# Side-chain changes in a minibinder against a Bacteroidota antitoxin

An aspartate lay in the middle of the binding site on this Bacteroidota antitoxin, its negative charge set among aromatic side chains, with arginines farther out. Facing it was a helical minibinder of 90 residues.

Target sequence: MAYEEVLTYLQDVLDAIDDMQSCFVGFPNRYDLFENDIMRRCVVERKVEIMGEAINRIRKVDASVVIPNARAIIDTRNRIIHAYDNVQADFLWSLVIRHIPELKKDIECIIADYEEQYNRENNPDFPLG

Starting binder sequence: SEARNSAYARTMAAATRQMAEENGMEDEALSLILFFEVLADAIDEGYEAWFESAAKNMVKNKPKYKKILKDLGLEQYMGFMDELEDELNQ

Backbone model:
Amino acid sequence: MAYEEVLTYLQDVLDAIDDMQSCFVGFPNRYDLFENDIMRRCVVERKVEIMGEAINRIRKVDASVVIPNARAIIDTRNRIIHAYDNVQADFLWSLVIRHIPELKKDIECIIADYEEQYNRENNPDFPLG
Amino acid sequence: SEARNSAYARTMAAATRQMAEENGMEDEALSLILFFEVLADAIDEGYEAWFESAAKNMVKNKPKYKKILKDLGLEQYMGFMDELEDELNQ
């Protein structure tokens, strides 16, 4: 069923974001420290791959699901999978500080709306508020 | 010089993306598009070390990126690479 698949992939994106953000708890907002932090860069690269794949799967199952702030993730994932060289820290830092927070909001809103719409159509006793 | 103009960098990113899609050059242009967006982000955040890193990486690939812009019909943006290099040498 498309509903359960889409929710699974949306949750995969949210879990990857939470995992990524958890490794930055207490990390200062300093690019020069991030640039030389191989471990955090590897975590970001891996989680971006997971997010991009999940987003692509959502689009294939239900093209009506629009994720407004997904482009930077998809672009960076495509850079990762199409290149044999390292992904530049510049790209990863942009995701961490500018794009991931907005994507998280998008995913949370979409999950809430998607669950509400499903329950309204299939469970007339489900509370709306 | 447009080297520190974030709106200009975002315009170049958007134009490069559009032309790459129209010409089937998405894979070749992707890094250039991302760098234009990163330059804009770094300028807007006022984060000098980040700007310098992105700028150095772009200048290291100046001939490649100039060729991509030329192949996409965006010759008006090729001079930006030289402006960016001049900014780094200040």

All structures and binding effects described here were predicted, and none was measured.

That aspartate, target Asp90, met both helix 2 and helix 3 of the binder. Helix 2 ran from target Arg79 across Phe91 to Arg98, while helix 3 lay against target Tyr31 and Trp93. Each variant was made by changing the parent, meaning the best binder up to that point.

## Arg17Lys and Asp27Val

These changes, in helices 1 and 2, were predicted to weaken binding. Binder Arg17 had rested against target Arg71 and formed a salt bridge with Asp75, whereas binder Asp27 only grazed target His82. The variant could not be placed reliably. Lysine may have reached Asp75 less well, though the valine could also have contributed.

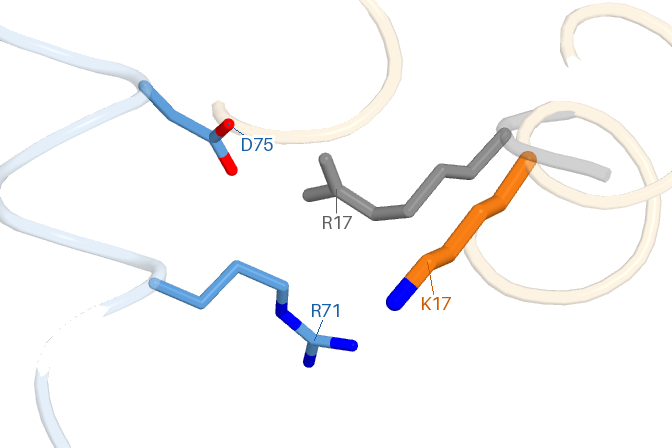
Arg17Lys on the parent's pose near target Arg71 and Asp75, with the old side chain gray, the new one orange and target residues blue. These views use one predicted model apiece and draw its polar contacts as dashes; the discussion ignores those that don't recur across predictions.

## Leu34Gly, Glu45Trp and Tyr47Ile

Computed binding went down with these changes to helix 2 and the following loop. In the parent, Leu34 lay against target Asp75 and Phe91, Glu45 paired with target Arg98, and Tyr47 hydrogen-bonded to the backbone of target Tyr31. Packing, charge and a hydrogen-bonding group were all altered at once, and no dependable pose remained to say which mattered.

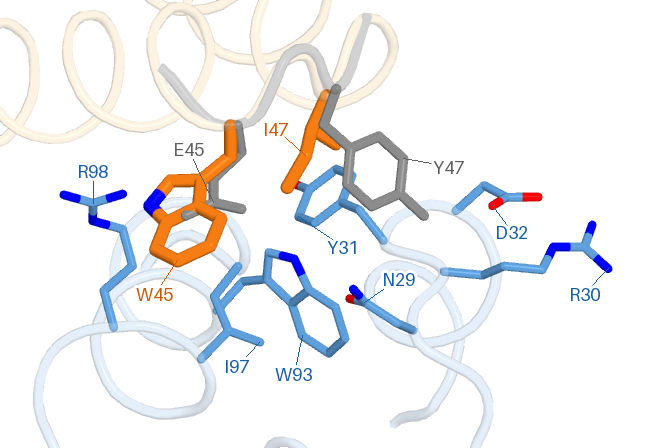
Tyr47Ile and Glu45Trp on the parent's pose, near target Arg30, Tyr31 and Arg98.

## Glu45Gln

This change at the end of helix 2 was predicted to be deleterious. Binder Glu45 had formed a salt bridge with target Arg98. Glutamine keeps nearly the same shape, so the missing charge was the likely cause, although the variant's own contacts were uncertain.

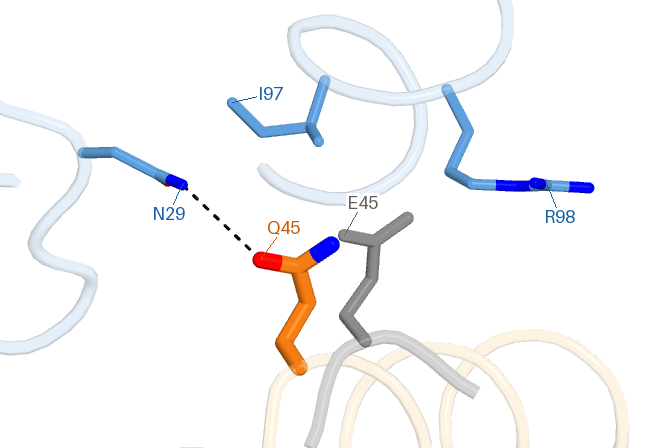
Glu45Gln beside target Asn29, Ile97 and Arg98.

## Ser31Arg

Arginine at this helix 2 position lowered computed binding. The binder's serine had hydrogen-bonded to target Arg79, and no convincing complex emerged after the change. A long cation facing another arginine would probably be both repelled and crowded.

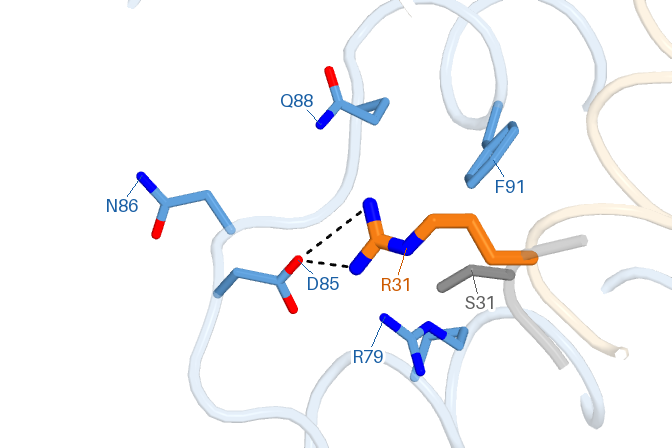
Ser31Arg with target Arg79, Asp85 and Phe91.

## Ser31Met and Ser53Asp

Together, these changes were predicted to weaken binding. Methionine could not keep the serine's hydrogen bond to target Arg79. In helix 3, binder Ser53 had hydrogen-bonded to target Tyr31, Glu35 and Asp90, acidic surroundings that would probably repel an aspartate. The pose was unresolved, and either change could have been responsible.

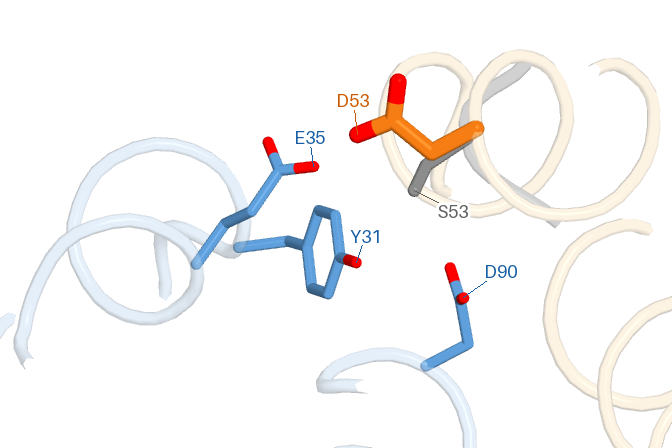
Ser53Asp on the parent's pose, among target Tyr31, Glu35 and Asp90.

## Ser31Asp

Computed binding went up sharply, and this variant became the parent. Binder Asp31 replaced the serine's hydrogen bond with a salt bridge to target Arg79 and lay against both Arg79 and Phe91. Elsewhere, binder Ser53 lost its bond to target Glu35. Charge complementarity would explain both this gain and the loss with arginine at the same position.

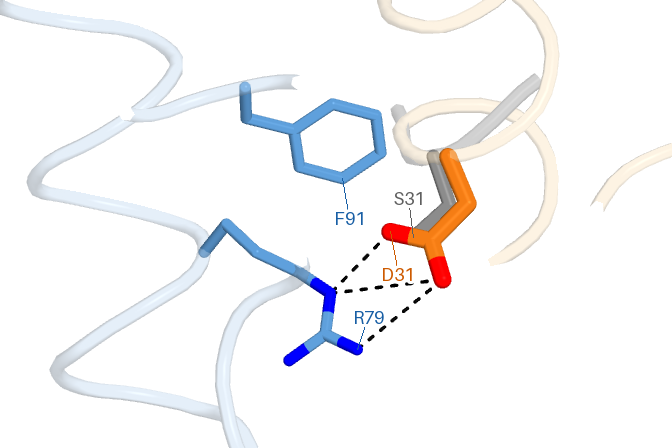
Ser31Asp beside target Arg79 and Phe91.

## Ala54Arg

This helix 3 change was predicted to be strongly deleterious. Binder Ala54 had sat against target Asp90 and hydrogen-bonded to it through the backbone. Despite the opposite charges, the arginine variant found no reliable pose, perhaps because the helix ran too close to the target to admit so long a side chain.

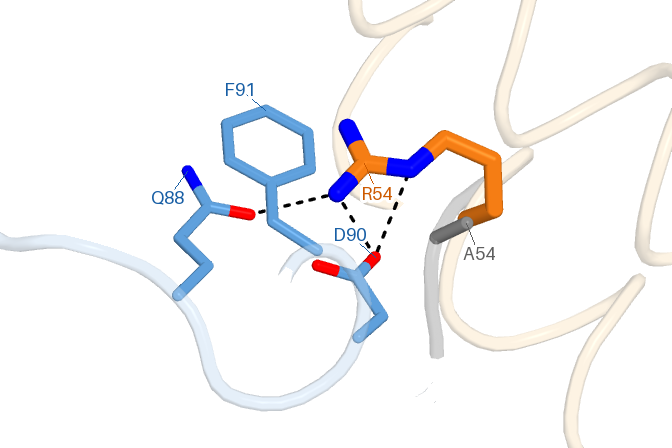
Ala54Arg near target Gln88, Asp90 and Phe91.

## Ala54Val and Met81Phe

The pair was predicted to strengthen binding, and both changes were carried forward. Binder Val54 still touched target Asp90, without the backbone hydrogen bond. Nearby, binder Val38 gained contact with target Ser94, binder Trp50 traded a hydrogen bond to the Asp90 backbone for packing against that residue, and binder Phe35 lost touch with it.

Position 81, in helix 4, made no lasting target contact before or after. Valine may have improved the fit, but an effect of phenylalanine on the binder's fold could not be excluded.

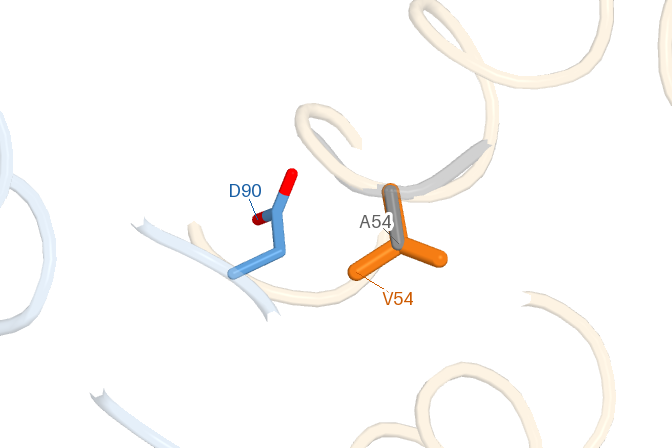
Ala54Val against target Asp90.

## Asp31Phe and Trp50Tyr

Computed binding fell steeply. Phenylalanine removed the charge that had paired with target Arg79. In helix 3, binder Trp50 had nestled among target Tyr31, Asp90, Trp93, Ser94 and Ile97, a surface that tyrosine's smaller ring would probably cover less well. The variant had no trustworthy pose, and the two effects could not be separated.

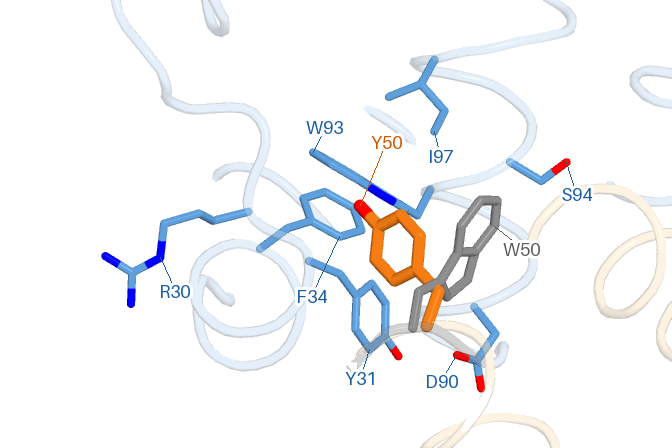
Trp50Tyr on the parent's pose, among target Tyr31, Trp93 and Ile97.

## Glu37Arg

Reversing this charge in helix 2 was predicted to weaken binding greatly. In the parent, Glu37 lay near the like charge of target Asp75 but also formed a salt bridge with target Arg71. The variant could not be positioned with confidence. Repulsion from Arg71 may have outweighed any attraction to Asp75.

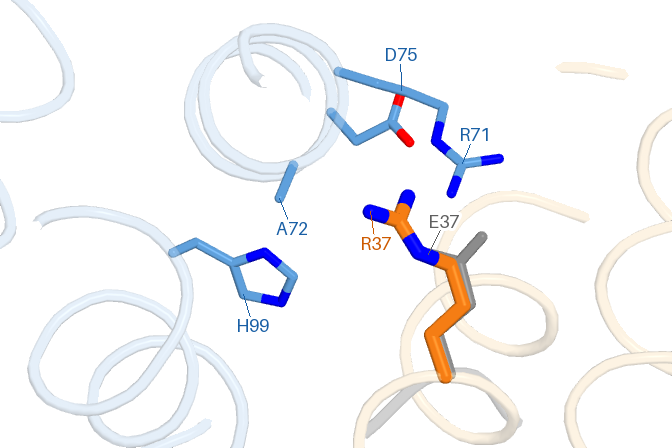
Glu37Arg on the parent's pose, near target Arg71, Asp75 and His99.

## Val54Lys

Lysine here sent computed binding far down. Binder Val54 had rested on target Asp90, and its replacement left no well-defined complex. As with arginine, a long cation fared poorly where alanine and valine had fitted, suggesting that compactness mattered more than opposite charge.

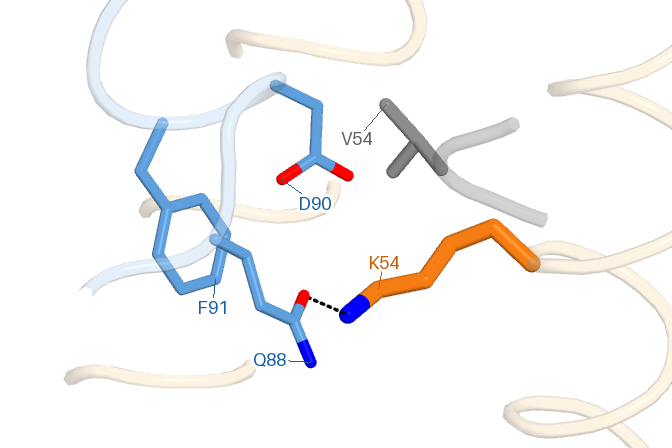
Val54Lys near target Gln88, Asp90 and Phe91.

## Ser53Ala, Asn57Arg and Leu88Asp

This combination was predicted to be highly deleterious. Binder Ala53 still touched target Tyr31 but lacked the serine's hydrogen bonds to Tyr31 and Asp90. Farther along helix 3, Arg57 exchanged the asparagine's bonds to target Gln88 and Asp90 for a salt bridge with Asp90 and contact with Val87.

Binder position 88 had no stable target contact, though aspartate there may have unsettled helix 4. Whichever change cost most, the new salt bridge did not make up for it.

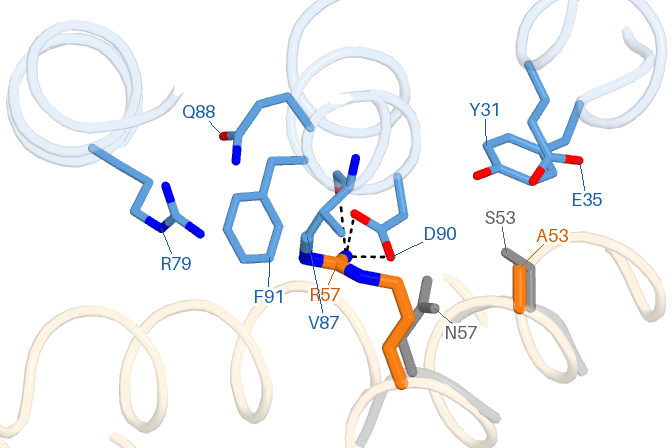
Asn57Arg and Ser53Ala with target Tyr31, Val87, Gln88 and Asp90.

## Phe35Leu and Trp50Ala

Replacing both aromatics was predicted to weaken binding severely. Binder Phe35, in helix 2, had leaned on target Gln88 and Phe91, and alanine could supply little of the tryptophan's packing around target Trp93. No reliable pose was found, plausibly because too much buried surface had gone.

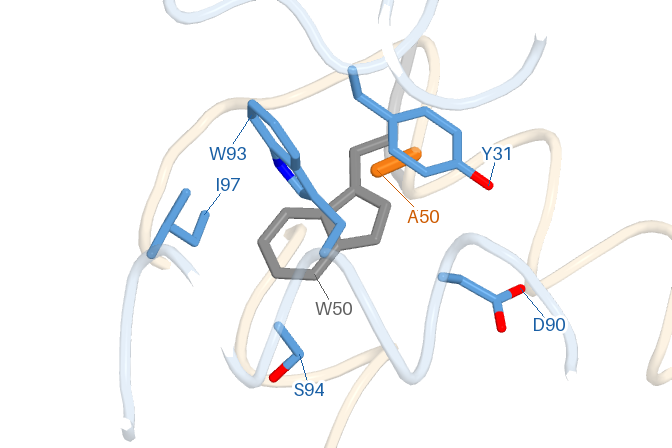
Trp50Ala facing target Tyr31, Trp93 and Ile97.

## Glu37Ile, Tyr47Gln and Ser53Tyr

Computed binding dropped a long way. Isoleucine could not keep the salt bridge to target Arg71, and tyrosine may have been too large to reproduce the serine's bonds to target Tyr31 and Asp90. Binder Tyr47 only brushed target Asn29 and Trp93 in this parent. With the variant's placement uncertain, the cause stayed open.

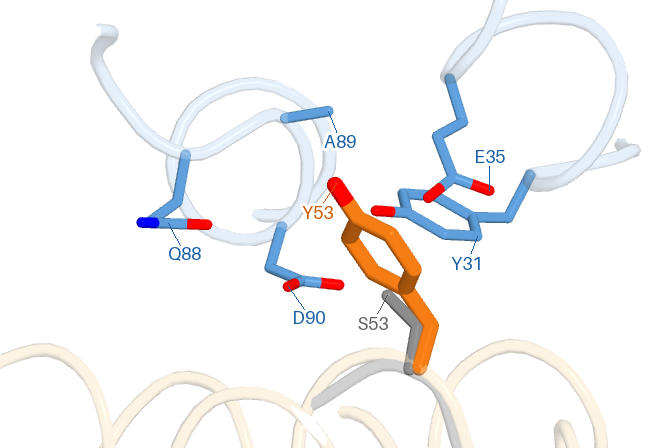
Ser53Tyr on the parent's pose, near target Tyr31, Glu35 and Asp90.

## Trp50Gln and Ser53Ala

These helix 3 changes were predicted to be strongly deleterious. Binder Gln50 hydrogen-bonded to target Ser94 and the Asp90 backbone but no longer reached Trp93 or Ile97, and binder Ala53 again lacked the serine's bonds. Binder Glu45 also lost its packing against target Ile97 and Arg98, although binder Asp44 gained a salt bridge to Arg98. The new polar contacts apparently could not replace what was lost.

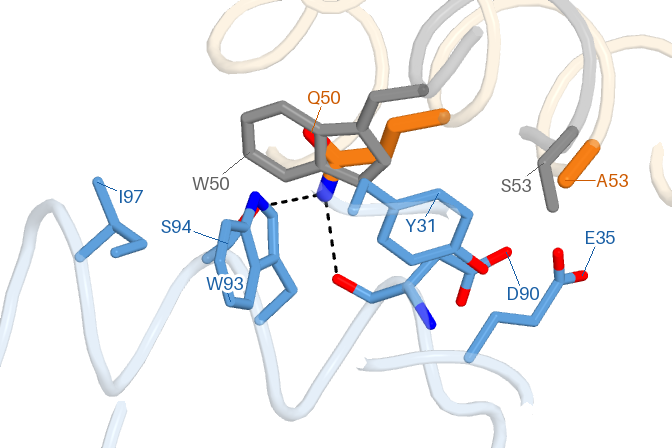
Trp50Gln and Ser53Ala with target Tyr31, Asp90, Trp93 and Ser94.

## Phe35Leu and Trp50Asn

A large fall in computed binding followed these changes. Leucine again removed the ring beside target Phe91, while asparagine offered a short polar group to the hydrophobic patch at target Trp93 and Ile97. The new contacts were undetermined, but the result fitted a need for large nonpolar side chains at one or both positions.

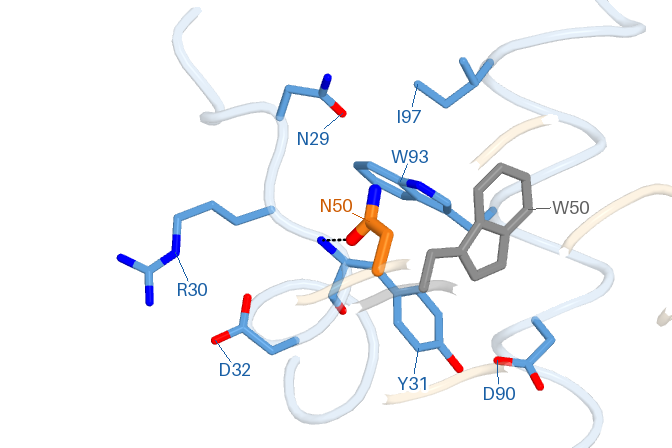
Trp50Asn near target Tyr31, Trp93 and Ile97.

## Asn57Tyr

On its own, this change was predicted to weaken binding greatly. Binder Tyr57 lay against target Gln88 without the asparagine's hydrogen bonds to Gln88 and Asp90. Binder Phe35 lost contact with Gln88, while binder Trp50 gained a bond to Asp90. The bulky ring probably suited this polar spot less well than a small amide.

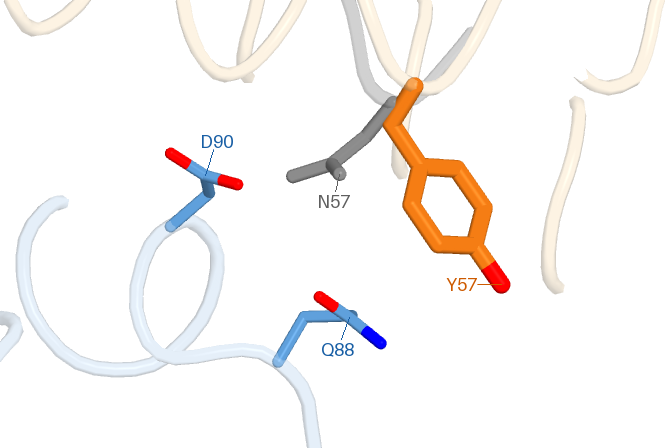
Asn57Tyr beside target Gln88 and Asp90.

## Phe35Arg and Val38Ala

Computed binding went down sharply with this helix 2 pair. Binder Arg35 formed a salt bridge with target Asp90 and stayed against Phe91, while binder Ala38 touched Phe91 but no longer Asp90 or Ser94. Packing also loosened at binder Asp31, Glu45 and Trp50. Once more, a salt bridge to Asp90 seemed unable to offset other losses.

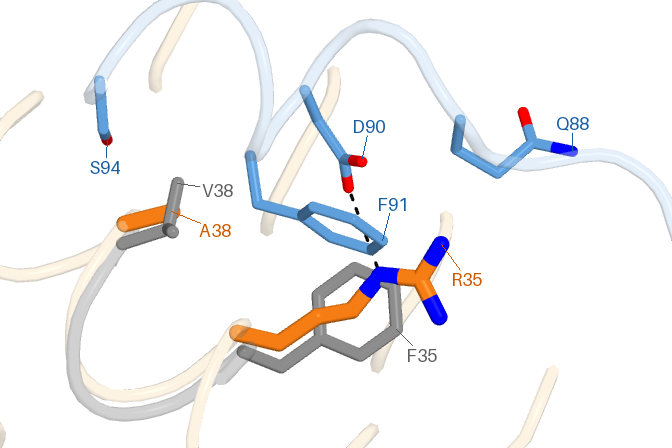
Phe35Arg and Val38Ala with target Asp90, Phe91 and Ser94.

## Ala40Gly, Tyr47Asp and Ser53His

These changes were predicted to be beneficial, and all were kept. Binder His53 hydrogen-bonded to target Tyr31, Glu35 and Asp90, recovering the Glu35 link and adding packing against Asp90. In the loop, Asp47 bonded to the backbone of target Tyr31, where the parent's tyrosine had made only glancing contacts. Position 40, in helix 2, had no consistent target contact.

Elsewhere, binder Asp44 paired with target Arg98 and binder Glu45 bonded to target Asn29. Binder Phe35 and Asn57 let go of target Gln88, and binder Asp41 lost a bond to target His99. Histidine and aspartate were both plausible contributors, but neither was tested alone.

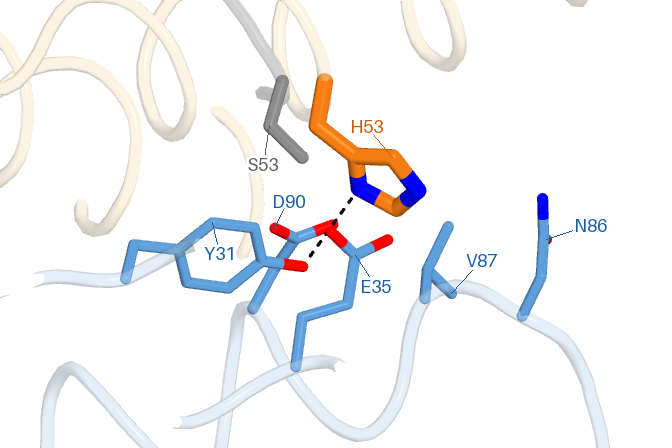
Ser53His among target Tyr31, Glu35 and Asp90.

## The resulting binder

The best design overall carried Ser31Asp, Ala40Gly, Tyr47Asp, Ser53His, Ala54Val and Met81Phe, and its predicted binding was far stronger than that of the start.

Final binder sequence: SEARNSAYARTMAAATRQMAEENGMEDEALDLILFFEVLGDAIDEGDEAWFEHVAKNMVKNKPKYKKILKDLGLEQYMGFFDELEDELNQ

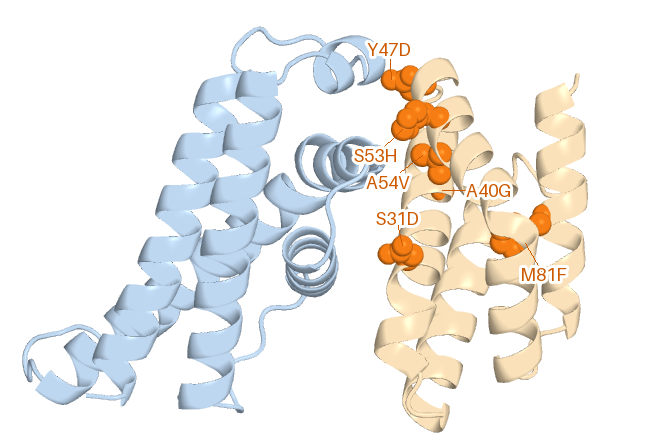
The whole final complex, with the target pale blue, the binder pale orange and side chains that differ from the start as orange spheres.

## What this target wants from a binder

The predictions favored acidic side chains opposite the target's arginines. The clearest evidence came from single changes at binder Asp31, facing target Arg79, and binder Glu45, facing target Arg98 alongside binder Asp41 and Asp44. Glutamate was also preferred to arginine at binder position 37, although its salt bridge was absent from the final interface.

Between those charges, the predictions favored nonpolar packing, with binder Leu34, Phe35 and Val38 around target Phe91, and binder Trp50 against target Tyr31, Trp93 and Ile97. Every variant that shrank one of these lost computed binding, though always with other changes present.

Around target Asp90, the favored binder residues were a hydrogen-bonding histidine or serine at 53, a compact valine or alanine at 54, and asparagine at 57. The predictions argued against tyrosine at 57, positive charge facing the target's arginines, and long cations beside Asp90, where variants fared much worse even when the salt bridge formed.